The starting design was a 72-residue minibinder, two helices joined by a loop, lying across an SH3 domain-containing protein from an unclassified Leptolyngbyaceae. The target sequence may be just one domain of that protein.

Target sequence: MKIFQSAAPIAGLWGLFLLLNNSFSTGEKAIAAAPVRQQCQLVEQSASISRSQLSRLYHIAPGNSTSAMRSLLGLPYCFVGSVEYFPANFDDSGTWIAVRYNRRGRYVGYDFSFNN

Starting design: SEEELEALIEAVKAIIERLADDLEFMKDFYALMERKPGGTSEKSRRDFKEQVPKQARRLEEVKAALAALEAQ

In silico complex, binder last:
């Protein structure tokens, strides 16, 4: 027995289905949000940054090695040049975190990247 | 069925709890960046700030959906 069939209040159920579809947004829904999706080289489809990882990233000083950043964040979802992209798993509107490195492979900072 | 409706309601309540936790984290994280920007740019911080009300609006939409389900 489908609940939707027996209790079809229009706006509530429709809104719920839209929001439920958004609630499994860890990476897949962010596909359209990635600012350079066509040119971003895919590495790890299950990559994400959690709330705790972002809090720790905030405290990381520039100059840390790629291996240090990898141990904190894991593999990126994709990269473009020296910028690695990770979808946030705490924002259903498709926030990405762009982790930037210089030419020597040293962390220089991060930015948020969105659909705009 | 009534069992399926109750299961859906419980699932929606869990989603509301998660969205509320995420929203509170985003507010706290923005406040942190405003005091000390860290390694992120001013534009990036401004863009993050704009996501907070979007997450809040999504939470309110799910709460409204729950209210509609409970009115069954």
């Amino acid at each position: 027995m489908k609940i939707f069939q027996s209790a079809a209040p229009i706006a509530g159920l429709w809104g719920l289905f839209l929001l439920l579809n958004n609630s499994f947004s860890t990476g897949e829904k962010a596909i359209a949000a990635a600012p350079v999706r066509q040119q971003c080289q895919l590495v790890e489809q299950s990559a994400s940054i959690s709330r705790s990882q972002l809090s720790r990233l905030y405290h990381i000083a520039p100059g840390n090695s790629t291996s240090a950043m990898r141990s904190l964040l894991g593999l990126p979802y994709c990269f473009v040049g020296s910028v690695e992209y990770f979808p946030a798993n705490f924002d259903d509107s498709g926030t990405w975190i762009a982790v930037r490195y210089n030419r020597r492979g040293r962390y220089v900072g991060y930015d948020f990247s969105f659909n705009n | 069925s009534e069992e399926e409706l109750e299961a859906l309601i419980e699932a929606v309540k869990a989603i509301i709890e998660r969205l509320a936790d995420d929203l509170e984290f985003m507010k706290d994280f923005y406040a942190l960046m405003e005091r000390k920007p860290g390694g992120t740019s001013e534009k990036s911080r401004r863009d993050f700030k704009e996501q907070v009300p979007k997450q809040a609006r999504r939470l309110e939409e799910v709460k409204a959906a729950l209210a509609a389900l409970e009115a069954q």

On the binder's first helix, Phe25, Met26, Phe29, Leu32 and Met33 covered a largely hydrophobic surface formed by target Leu54, Tyr58, Phe90 and Phe112. Binder Arg18 and Asp22 formed salt bridges with target Asp92 and Arg51, respectively. The loop and the start of the second helix followed the target strand from Tyr110 to Phe112, and binder Phe48 and Gln51 rested on target Phe112 and Phe114. No binder described here was made or assayed, so all structures and effects on binding are predictions. Each variant was compared with the parent, the best design up to that point.

S41V + S44V was expected to reduce affinity sharply, and no reliable pose was obtained. In the parent, loop residue Ser41 hydrogen-bonded to target Asp111, and Ser44, on the second helix, to the backbone of target Phe112. Valine is branched and has no hydroxyl, so it probably suited this polar strand edge poorly, although the two mutations were not separated.

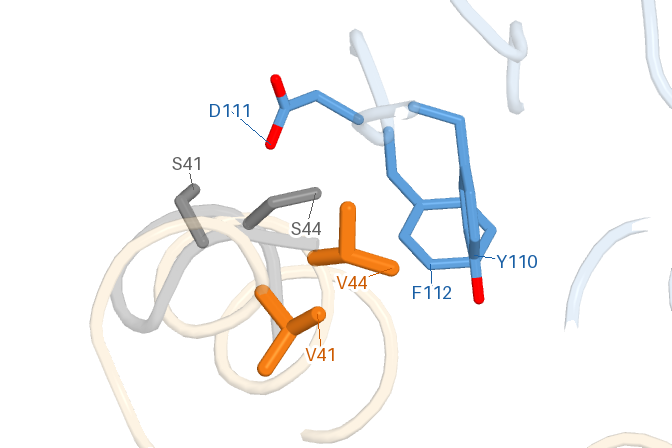
S41V + S44V laid onto the parent's pose by target Tyr110, Asp111 and Phe112, with old side chains gray, new ones orange and target residues blue. The close-ups each come from a single predicted structure, whose polar contacts are dashed; some don't hold up in repeat predictions, and the text doesn't count them.

M33L + F48Y + V52I was expected to enhance affinity and became the parent. Near the end of the first helix, Met33 had touched target Phe112, whereas Leu33 reached target Tyr58 as well. Tyr48 kept the contact with target Phe112, and position 52 made no lasting target contact before or after. Binder Leu32 and Gly39 gained backbone hydrogen bonds to target Tyr58 and Arg100, respectively. A leucine fitted between two aromatic rings is a plausible source of the gain, but it was not tested alone.

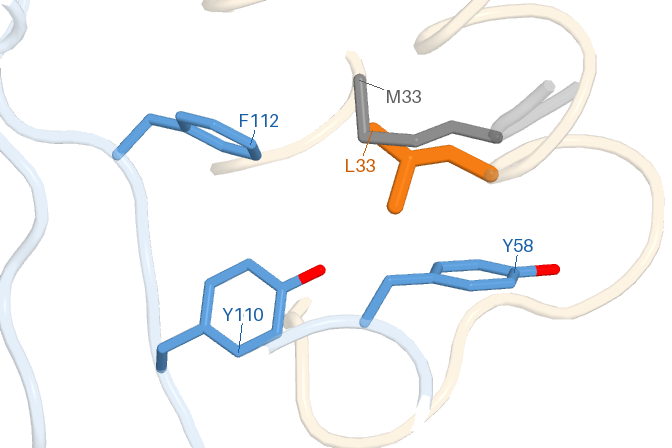
M33L with target Tyr58, Tyr110 and Phe112.

With G38R + Y48F, affinity was expected to stay about the same, and the parent was kept. Arg38 gave the loop a contact with target Tyr58 that glycine had lacked, and Phe48 touched target Phe90 and Thr95 in addition to Phe112. Hydrogen bonds to target Arg100 and Ser93 were lost. The hydroxyl of binder Tyr48 therefore seemed dispensable, at least alongside Arg38.

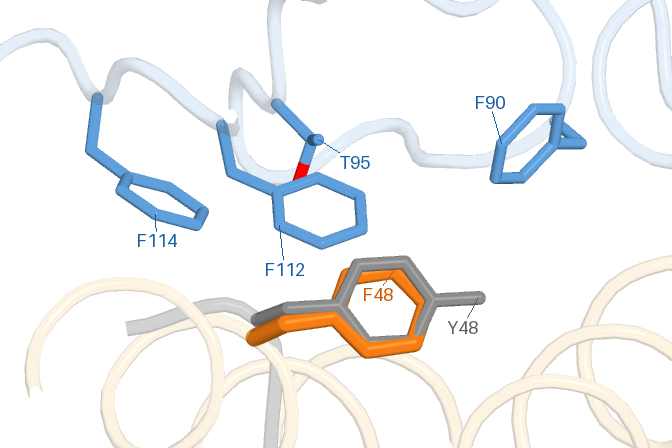
Y48F with target Phe90, Thr95, Phe112 and Phe114.

A large reduction in affinity was expected from Y48L + Q55T, both on the second helix. Leu48 still met target Phe112, and Thr55, like the glutamine before it, only grazed the target loop around Asp91. However, binder Met26 lost target Phe90 and Asp91, and binder Leu33 lost target Phe112. The ring at position 48 may have supported the neighboring packing, though threonine, a poor helix former, could also have contributed.

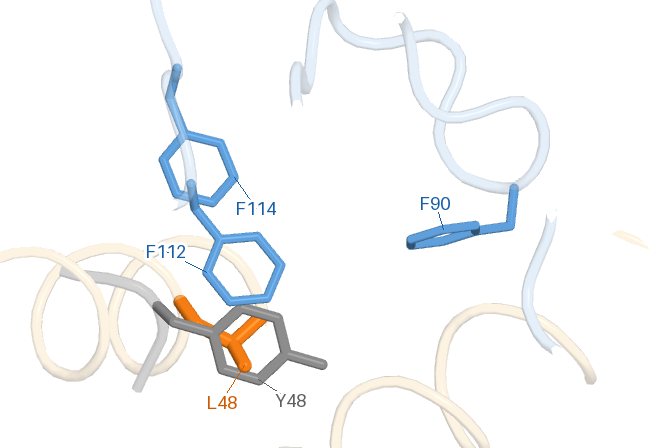
Y48L with target Phe90, Phe112 and Phe114.

L32M + K36S was expected to leave affinity essentially unchanged and was not retained. Met32 reproduced both the packing and the backbone hydrogen bond of leucine with target Tyr58. In the loop, Ser36 formed a backbone hydrogen bond to the same tyrosine, which Lys36 had only brushed. Such bonds depend little on the side chain, which may explain the tolerance.

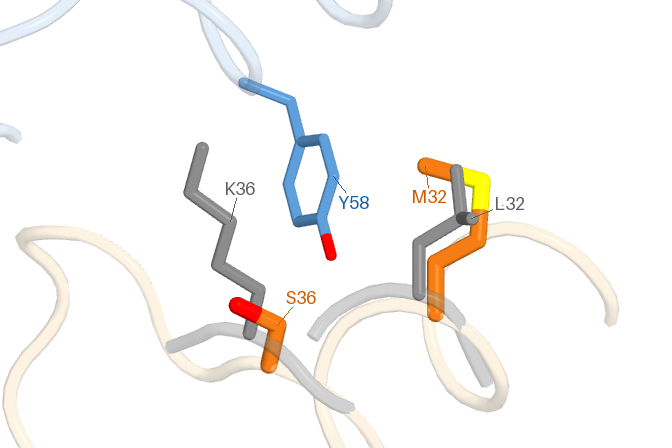
L32M + K36S with target Tyr58.

A11Y + R18Y, on the first helix, was expected to reduce affinity. Position 11 remained peripheral. Tyr18 gave up the salt bridge to target Asp92, instead lying against target Phe24 and Phe90 and hydrogen-bonding to the backbone of target Phe90 and Asp91. Binder Asp22 and Met26 both lost target Phe90, and Asp22 came close to the like-charged target Asp91. The new contacts apparently did not make up for the poorer charge pairing.

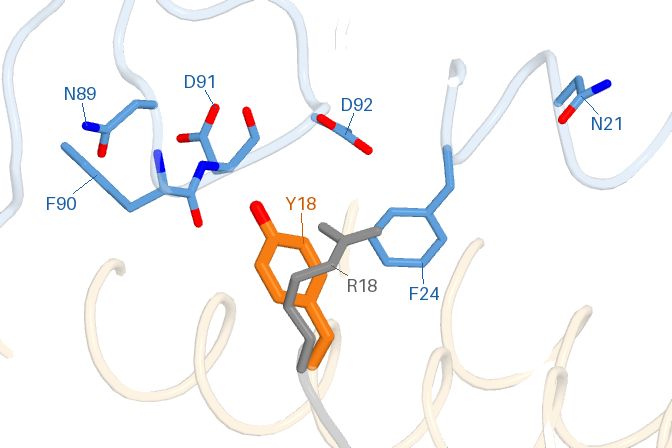
R18Y with target Asn21, Phe24, Asn89, Phe90, Asp91 and Asp92.

Little change in affinity was expected for I15K + S41T + Q55E, so the parent stood. On the first helix, Ile15 had rested on target Leu20, while Lys15 met target Phe24 and paired with target Asp92. Thr41 preserved both hydrogen bonds to target Asp111, consistent with a role for the hydroxyl, and Glu55 gained one to target Ser93. Possibly offsetting this, binder Asp22 approached target Asp92 and binder Met26 lost target Phe90.

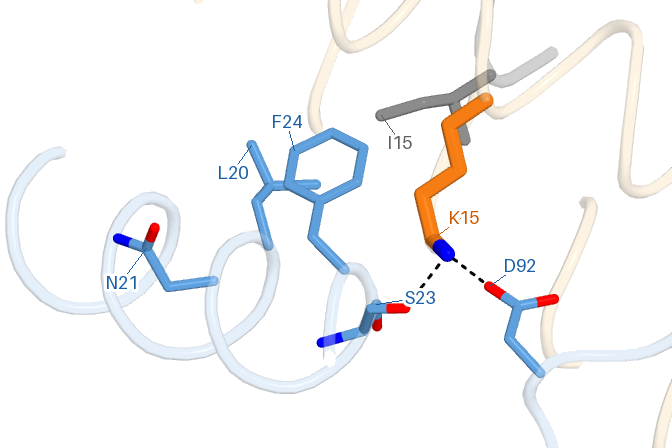
I15K with target Leu20, Asn21, Ser23, Phe24 and Asp92.

I15K alone was likewise expected to be about neutral for affinity and was set aside. Lys15 again traded target Leu20 for a salt bridge with target Asp92, but binder Arg18 lost its own bridge to that residue. One cation seemed simply to have replaced another.

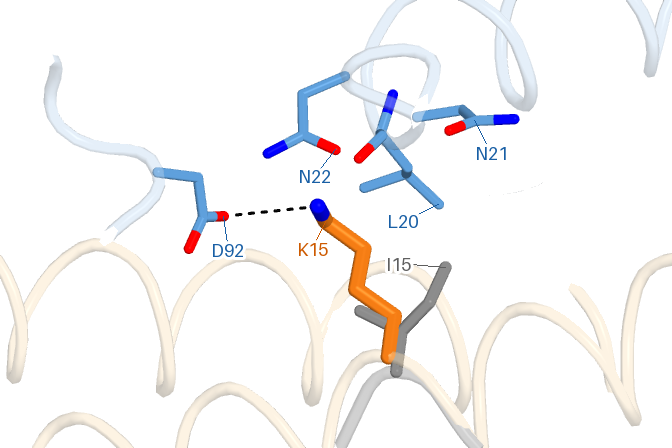
I15K with target Leu20, Asn21, Asn22 and Asp92.

The single mutation F25A was expected to reduce affinity. From the first helix, Phe25 had spanned target Arg51, Leu54 and Phe90, and alanine reached only the arginine. Binder Asp22 and Met26 also lost target Phe90, suggesting that the ring both buried hydrophobic surface and held its neighbors in place.

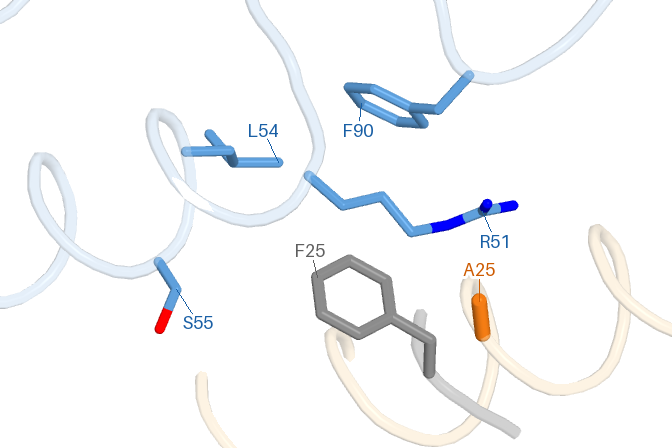
F25A with target Arg51, Leu54, Ser55 and Phe90.

For F25I + K36E + A65M, the expected reduction in affinity was severe, and the binder could not be placed with confidence. In the parent, Lys36 had skimmed target Tyr58, and Ala65, late in the second helix, had sat against target Leu16. Removing the Phe25 ring was a likely contributor, given the alanine result, but the charge reversal and the bulkier methionine could not be excluded.

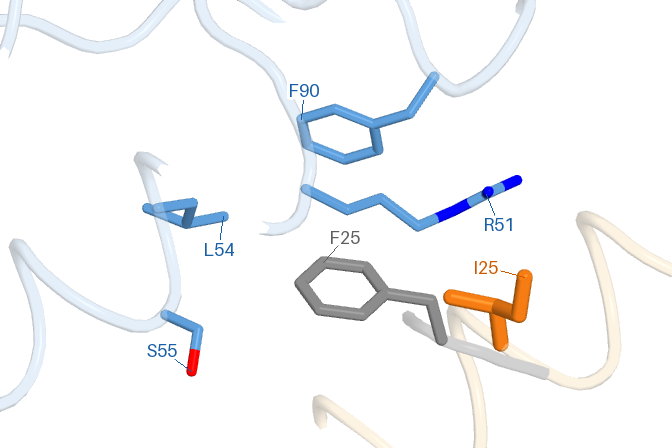
F25I with target Arg51, Leu54, Ser55 and Phe90.

Q51H was expected to enhance affinity and was carried forward. On the second helix, Gln51 had hydrogen-bonded to target Ser93 and lain against target Phe114. His51 kept the latter contact and bonded to target Asp91 instead. Binder Tyr48 also reached target Phe114, and binder Gln55 gained hydrogen bonds to target Asp91 and Ser93. A flat ring that can donate a hydrogen bond appeared well suited to a site between an aromatic residue and a carboxylate.

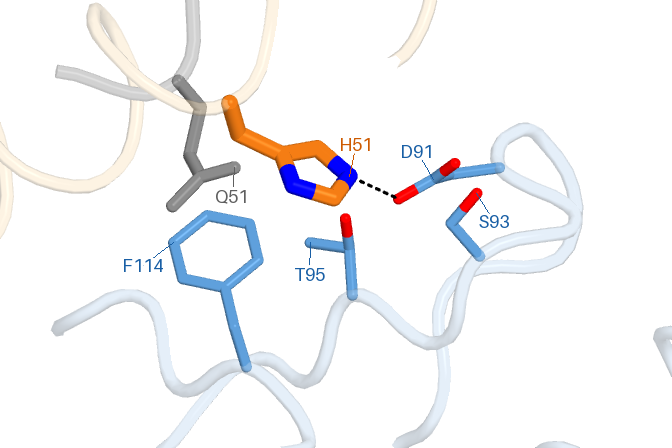
Q51H with target Asp91, Ser93, Thr95 and Phe114.

G39Y + Q72R was expected to make little difference to affinity and was not adopted. Tyr39 kept the loop's backbone hydrogen bond to target Arg100, added one to target Tyr110 and touched target Ala61 and Pro62. At the C-terminus, Arg72 lost glutamine's contact with target Pro9, and binder Lys36 no longer packed against target Tyr58. Extra contact at the rim thus brought no evident net benefit.

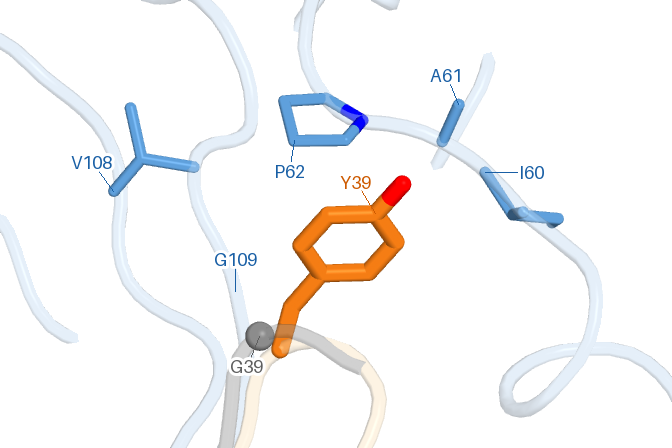
G39Y with target Ile60, Ala61, Pro62, Val108 and Gly109.

F29V + R58I was expected to reduce affinity substantially. Phe29, on the first helix, had filled the space among target Leu54, Tyr58 and Phe112, whereas valine scarcely reached Leu54 and Phe112 and missed the tyrosine. On the second helix, Ile58 lost arginine's contact with target Asn22. An underfilled center was the more obvious explanation, although neither mutation was isolated.

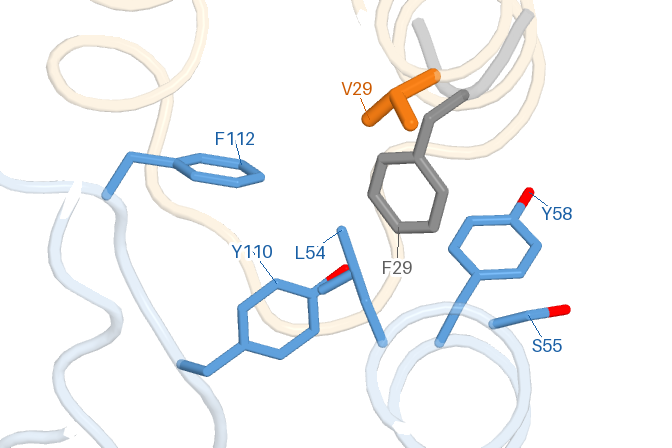
F29V with target Leu54, Ser55, Tyr58, Tyr110 and Phe112.

An enhancement of affinity was expected from I15K + F29H, which became the parent. His29 kept target Leu54 and Tyr58, gave up target Phe112 and hydrogen-bonded to target Tyr110. The pose shifted, and Lys15 left target Leu19, where isoleucine had rested, to lie against target Ser23 and Phe24. It bonded to the Ser23 backbone and took over target Asp92 from binder Arg18. Because I15K had been neutral in an earlier parent, the polar ring of His29 may have mattered more, but the two could have acted together.

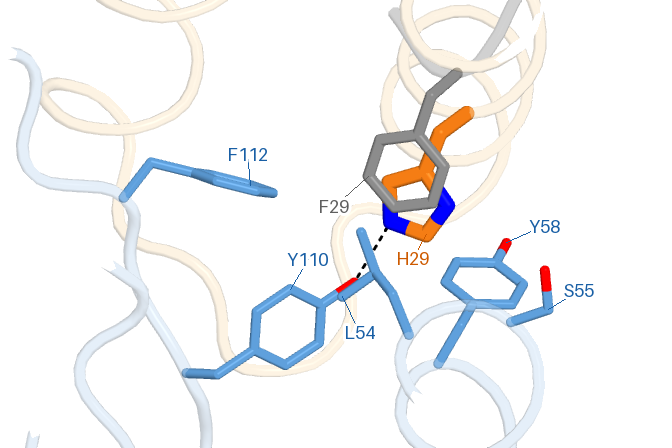
F29H with target Leu54, Ser55, Tyr58, Tyr110 and Phe112.

L32R + H51L was expected to reduce affinity markedly. Arg32 kept leucine's contacts with target Tyr58 and added a hydrogen bond to target Ser55. Leu51 packed against target Ser93 and Phe114 but could not bond to target Asp91, and binder Tyr48 lost target Phe114. Undoing the histidine interactions probably contributed, although the new charge beside the hydrophobic surface may also have been costly.

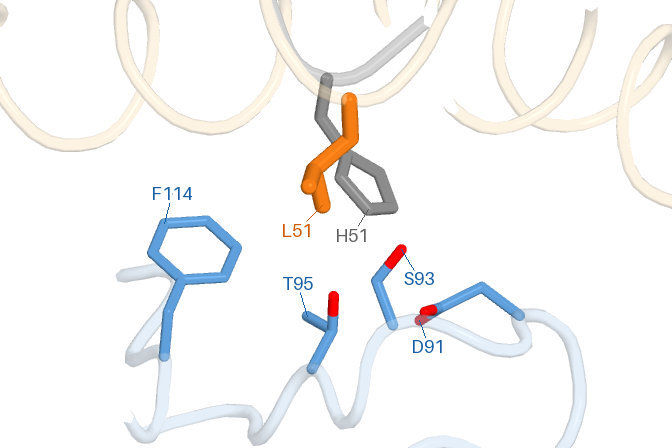
H51L with target Asp91, Ser93, Thr95 and Phe114.

A11G + L33F + Q72E was expected to reduce affinity greatly. Gly11 largely lost alanine's contact with target Phe24, while Glu72 touched target Pro9 where glutamine had grazed target Phe4. Phe33 lay along target Tyr110, Asp111 and Phe112 rather than bridging Tyr58 and Phe112. Binder His29 also lost target Tyr58, as did the backbone hydrogen bond from binder Lys36. The larger ring may have disturbed this cluster, and glycine may have destabilized the first helix.

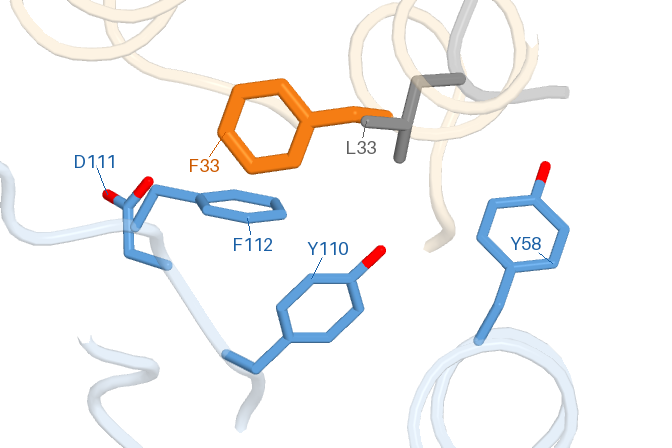
L33F with target Tyr58, Tyr110, Asp111 and Phe112.

The best design overall carried I15K + F29H + M33L + F48Y + Q51H + V52I. Its interface was modeled with confidence, and it was expected to have much higher affinity than the starting design.

Final design: SEEELEALIEAVKAKIERLADDLEFMKDHYALLERKPGGTSEKSRRDYKEHIPKQARRLEEVKAALAALEAQ

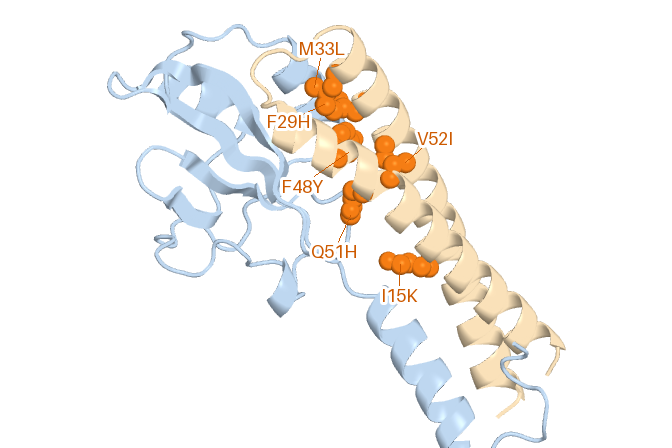
The whole final complex, with the target pale blue, the binder pale orange and side chains that differ from the start as orange spheres.

The predictions favored a binder that covered target Leu54, Tyr58, Phe90, Phe112 and Phe114 with rings at positions 25, 29 and 48, supported by Met26, leucine or methionine at 32 and leucine at 33. Around this center they favored matched polar groups: histidine at 29 for target Tyr110, histidine at 51 for target Asp91, small hydroxyl side chains at 41 and 44 for the strand at target Asp111, aspartate at 22 for target Arg51 and a cation near target Asp92. They disfavored variants that replaced the rings with aliphatic side chains, put aliphatic residues at 41, 44 or 51, or placed a bulky aromatic at 18 or 33. Most of these preferences were inferred from combined mutations; only the value of Phe25 and His51 was isolated by single changes.